Engineer: The target is a MarR family transcriptional regulator from Burkholderiaceae: MDDFFSARTGHRVSETQQDSFHTMPVSELSAKQQMVMDCFDSPETLLAREDISARTNLKLSSVCGRARELLDAERLAKRGTRKCTATGKSQELLGLPVA

The starting antibody Fv, numbered sequentially along each chain, is: VH: EVQLQQFGAELVKPGASVKISCKASGYTFTSRDMDWVKQSHGKSLEWIGDINLKHGNPVYNQKFKGKATLTVDKSSSTAYMELRSLTSEDTAIYYCARYDGSSSYHWGQGTSVTVSS VL: DIVMTQSPSSLSVSAGEKVTMSCKSSQSLFLDDDGKNYVAWYQQKPGQPPKLLISGASTRQSGVPDRFTGSGSGTDFTLTISSVQAEDLAVYYCQNRLSFPRTFGAGTKLELK

How does it sit?

Analyst: VH meets the target's helices, pairing Lys54 with target Asp38, and Asp33 and Asp50 with target Arg55. VL reaches the strand bearing target Arg79 and Arg82. Every structure and outcome here is computed, not measured.

Engineer: The first design combines VH G101D and VL D34K. Gly101 grazes target Ser42, and Asp34 forms a salt bridge with target Arg79. True or false: predicted affinity rises.

Analyst: False; it falls. No reliable pose emerges. Lysine facing Arg79 could turn attraction into repulsion, but either replacement may be responsible.

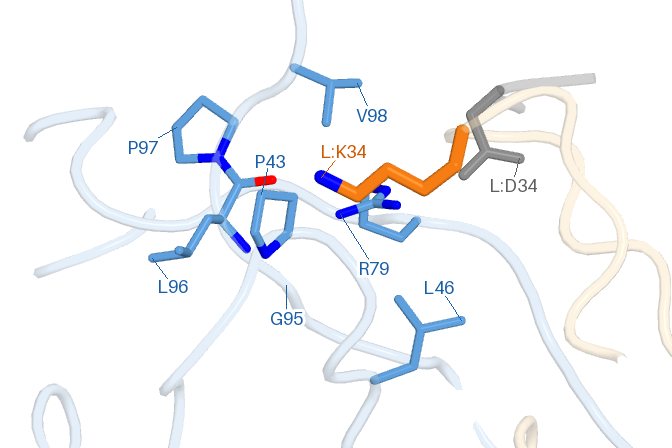
VL D34K laid onto the parent's pose near target Arg79, with the old side chain gray, the new orange and target residues blue. Here and below, any dashes link polar atoms that lie close in one sampled model; the text goes by what most predictions agree on, which may be fewer bonds.

Engineer: Do VH P58L and VL D33S strengthen or weaken the modelled complex? Pro58 brushes target Ala54, while Asp33 lies against target Arg79 and Gly80, hydrogen-bonding to the latter's backbone.

Analyst: They weaken it. The predicted pose is uncertain, and their effects cannot be separated.

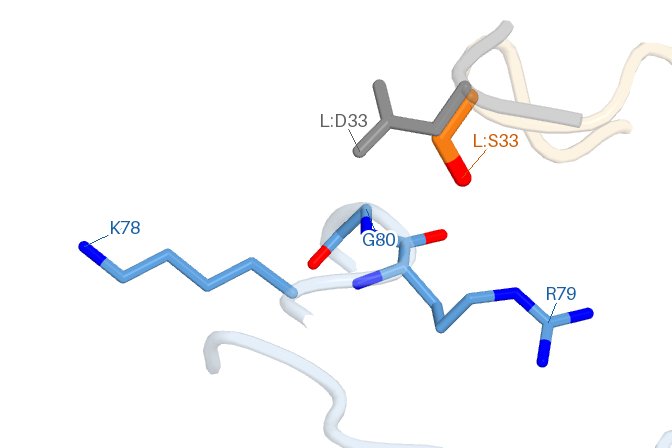
VL D33S beside target Lys78, Arg79 and Gly80.

Engineer: VH Asp50 pairs with target Arg55, and VL Phe100 rests on target Leu47 and Arg55. Should I expect VH D50W with VL F100T to leave binding intact?

Analyst: Expect a change for the worse. No dependable pose appears. Removing both a countercharge and an aromatic ring plausibly leaves Arg55 poorly accommodated.

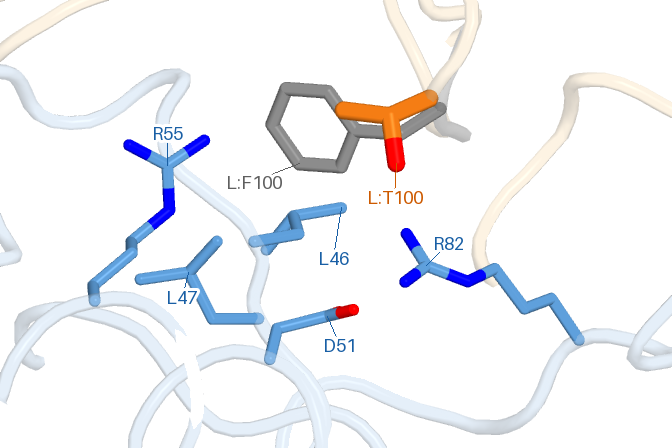
VL F100T laid onto the parent's pose near target Leu47 and Arg55.

Engineer: Does VH G101R alone, replacing the glycine that skims target Ser42, make the binder stickier in prediction?

Analyst: No, about equally sticky. The modelled pose is too uncertain to explain why, and the parent stays.

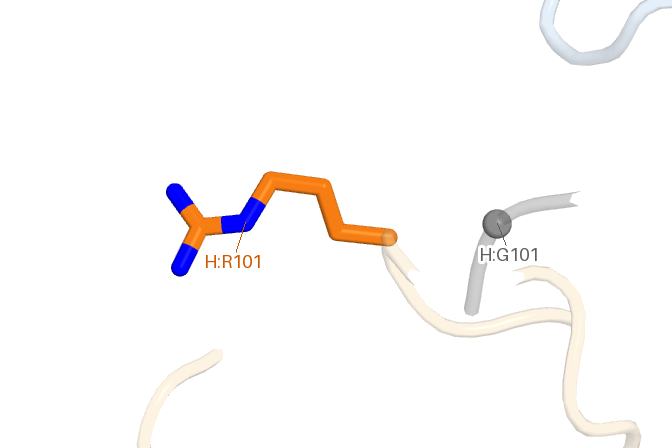
VH G101R laid onto the parent's pose, with no target residue close enough to draw.

Engineer: Would VH P58A, at the proline just reaching target Ala54, likely compromise the hold?

Analyst: Yes, the predicted hold loosens. There is no trustworthy pose. Both designs lacking this proline suffer, so its rigid ring may help shape CDR-H2.

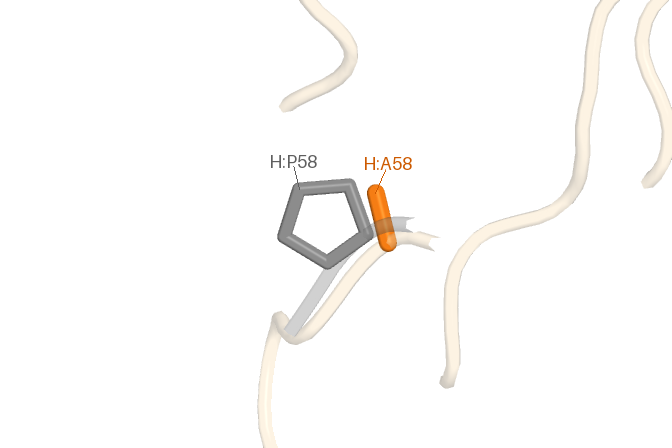
VH P58A laid onto the parent's pose, with no target residue close enough to draw.

Engineer: VH Tyr99 leans on target Ser42. Is Y99T a help, a hindrance or neither?

Analyst: Neither, in predicted binding, so the parent stays. Threonine makes no lasting contact, while VL Leu31 gains one with target Gly80. The ring seems dispensable.

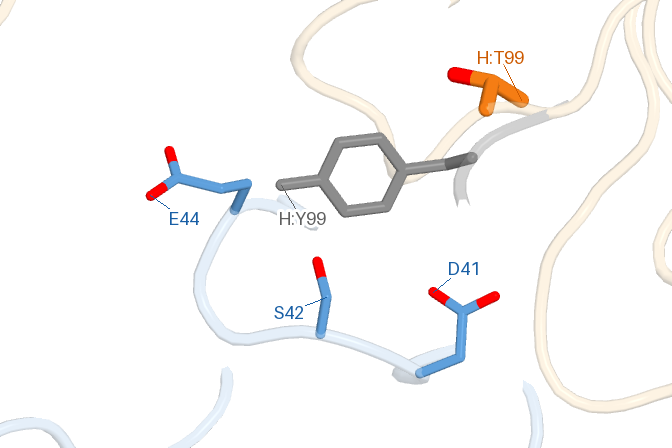
VH Y99T near target Asp41, Ser42 and Glu44.

Engineer: VH His55 packs against target Met35 and Asp38 and hydrogen-bonds to the latter. True or false: H55Y boosts computed affinity.

Analyst: True, it rises, and this design becomes the parent. Tyrosine keeps the same partners, so the contacts alone don't explain the gain. Its larger ring may cover Met35 better.

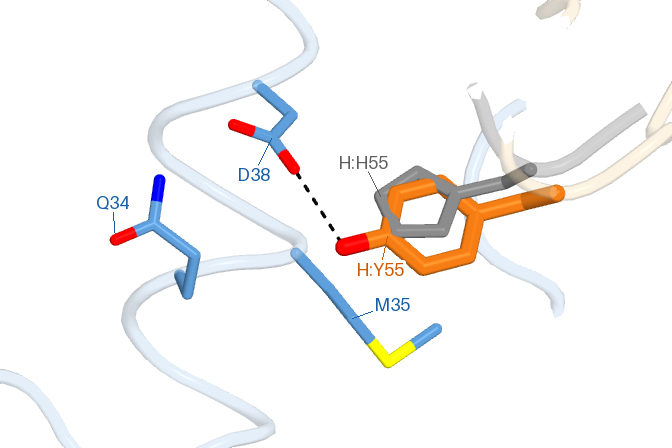
VH H55Y beside target Gln34, Met35 and Asp38.

Engineer: Does VL D33Y strengthen or weaken the complex? The aspartate sits against target Arg79 and Gly80, with a hydrogen bond to the glycine's backbone.

Analyst: It strengthens the predicted complex and is carried forward. Tyrosine gives up that bond but lies against target Lys78, Arg79 and Val98, whose carbon-rich side chains probably suit a ring. Target Glu44 swaps its hydrogen bond from VL Ser55 to VH Tyr99, and VL Lys36 no longer crowds the like-charged Arg79.

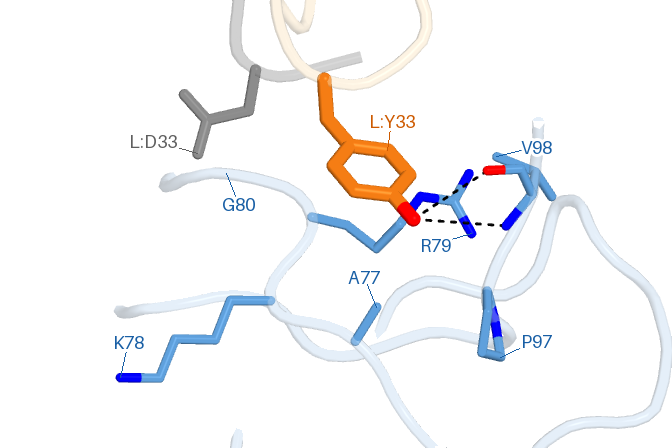
VL D33Y among target Lys78, Arg79, Gly80 and Val98.

Engineer: VL Ser99 touches target Arg82, and Phe100 covers target Leu47 and Arg55. Should I expect S99I with F100Y to change binding?

Analyst: Yes, predicted binding gets far worse. No credible pose remains. A bulky branch or an added hydroxyl may fit badly here, though neither is tested alone.

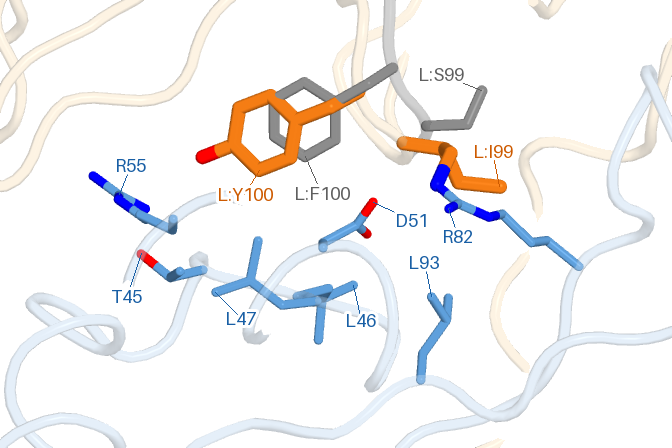
VL S99I and F100Y near target Leu47, Arg55 and Arg82.

Engineer: VH Ser31 has no consistent contact, and VH Arg32 rests on target Asp41. Do S31K and R32H make the binder stickier?

Analyst: Yes, it is predicted to be stickier, and both enter the parent. Lys31 packs against target Asp41 and hydrogen-bonds to its backbone. His32 touches and hydrogen-bonds to target Asp38, while its backbone bonds to Asp41. VH Tyr99 loses its bond to target Glu44. Hydrogen-bond donors plausibly suit this acidic patch, but the credit belongs to the pair.

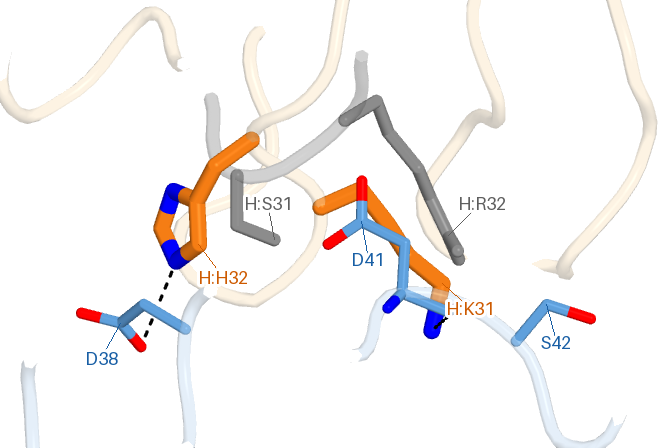
VH S31K and R32H beside target Asp38, Asp41 and Ser42.

Engineer: VH Lys54 forms a salt bridge with target Asp38. Would K54F likely compromise the hold?

Analyst: Yes, the modelled hold weakens greatly. Phenylalanine finds no stable partner. VH Lys31 lets go of target Asp41, and VH His32 shifts its packing from Asp38 to Asp41. The lost charge pairing is the likeliest cause.

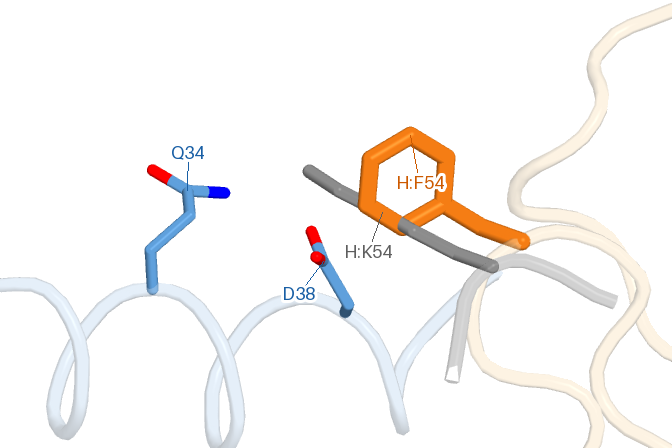
VH K54F near target Gln34 and Asp38.

Engineer: What is your verdict on VL Y33F with F100M? Tyr33 lies along target Lys78 and Arg79, and Phe100 against target Leu47 and Arg55.

Analyst: A large hindrance to predicted binding. The pose is unresolved, so the blame could lie with the missing hydroxyl, the missing ring or both.

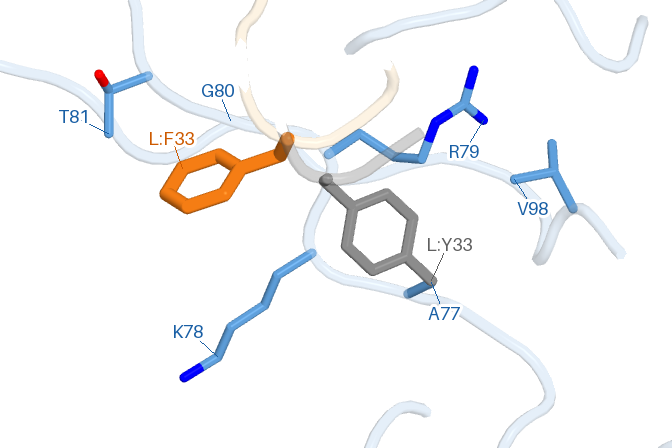
VL Y33F near target Lys78, Arg79 and Gly80.

Engineer: True or false: VL F100L alone, replacing that ring against target Leu47 and Arg55, boosts computed affinity.

Analyst: False; it drops. Leucine touches target Asp51 instead. VL Gln27 and Tyr33 gain contacts with target Lys83 and Ala77 respectively, while VH Lys31 and His32 shift as they do with K54F. Hydrophobicity alone seems insufficient, and phenylalanine's flat shape probably matters.

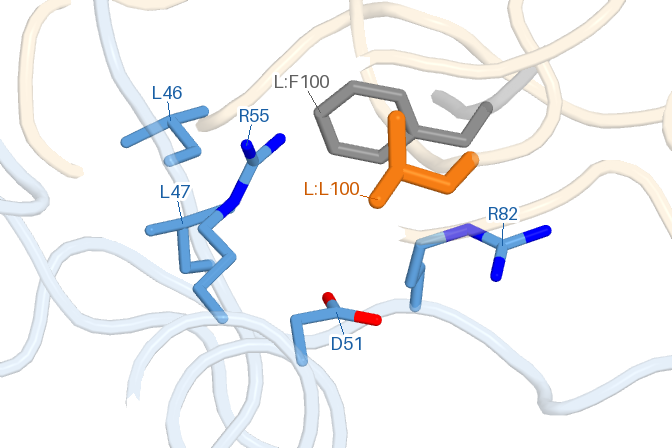
VL F100L among target Leu47, Asp51 and Arg55.

Engineer: Does VH Y99Q, replacing the tyrosine against target Ser42, strengthen or weaken the complex?

Analyst: Neither, in the prediction, and the parent stays. Glutamine only brushes target Asp41. VH Lys31 loses its contacts and VH His32 its packing on target Asp38, which suggests those losses need not be costly.

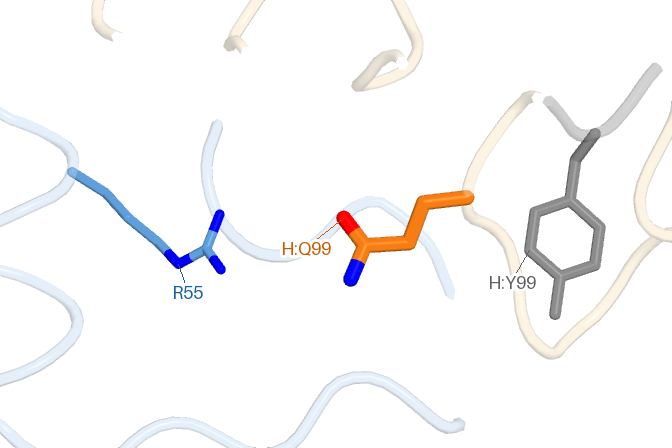
VH Y99Q near target Arg55, with the old binder laid onto the new pose.

Engineer: VL Leu98 hydrogen-bonds through its backbone to target Arg82. Should I expect L98G to leave binding intact?

Analyst: No, expect it to worsen. The bond survives, VL Tyr33 gains target Ala77, and VH Lys31 and His32 lose the same contacts as with Y99Q. None of that explains the decline, but glycine may make CDR-L3 too flexible.

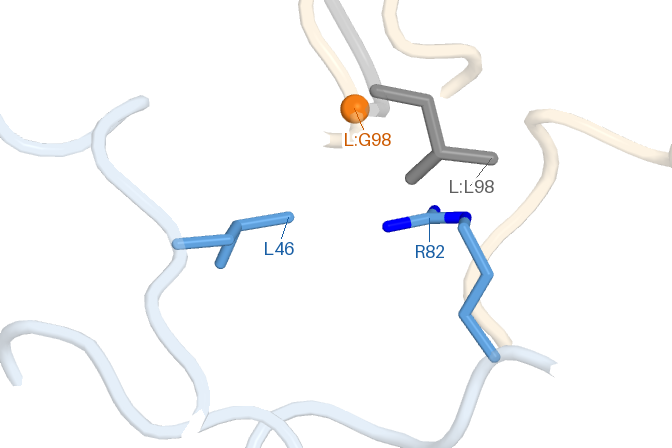
VL L98G near target Leu46 and Arg82.

Engineer: VH Asp33 bonds through its backbone to target Asp41 and presses against it, like charges together. VH Gly101 has no regular partner. Do D33W and G101R make the binder stickier?

Analyst: Yes, stickier by prediction, and both are kept. Tryptophan retains the backbone bond, adds one to target Asp38's backbone, and packs against target Cys39, Asp41 and Arg55. Arg101 makes no persistent contact and was neutral in an earlier parent. The gain therefore probably comes from tryptophan adding surface and removing repulsion, though it is never tested alone.

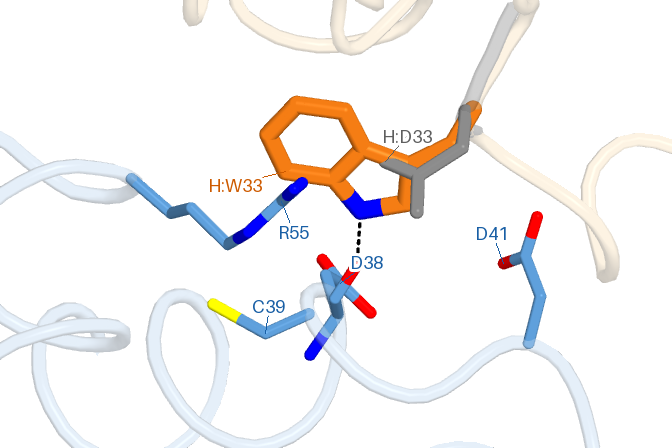
VH D33W among target Asp38, Cys39, Asp41 and Arg55.

Engineer: Which design is best overall?

Analyst: That one, with VH S31K, R32H, D33W, H55Y and G101R, plus VL D33Y. Its interface is confidently modelled, and it is predicted to bind far better than the start.

Its sequence is: VH: EVQLQQFGAELVKPGASVKISCKASGYTFTKHWMDWVKQSHGKSLEWIGDINLKYGNPVYNQKFKGKATLTVDKSSSTAYMELRSLTSEDTAIYYCARYDRSSSYHWGQGTSVTVSS VL: DIVMTQSPSSLSVSAGEKVTMSCKSSQSLFLDYDGKNYVAWYQQKPGQPPKLLISGASTRQSGVPDRFTGSGSGTDFTLTISSVQAEDLAVYYCQNRLSFPRTFGAGTKLELK

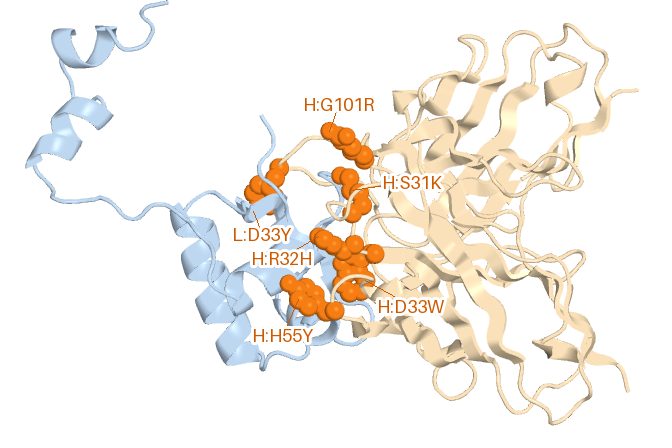
The final complex, with the target pale blue, the binder pale orange and side chains that differ from the start as orange spheres.

Engineer: What does this target want from a binder?

Analyst: The predictions favor a positive charge and hydrogen-bond donors around target Asp38 and Asp41, supplied by VH Lys54 and the Lys31–His32 pair. They favor aromatic rings in several places: VH Tyr55 on target Met35, VH Trp33 by target Cys39, VL Tyr33 along target Arg79, and VL Phe100 against target Leu47 and Arg55. The best design also keeps VH Asp50 and VL Asp34 opposite target Arg55 and Arg79, although each is replaced only alongside another change.

VH positions 99 and 101 appear more forgiving. The predictions argue against breaking the VH Lys54 salt bridge, replacing VL Phe100 even with something similar, or giving up VH Pro58 or VL Leu98, which may hold their loops in shape.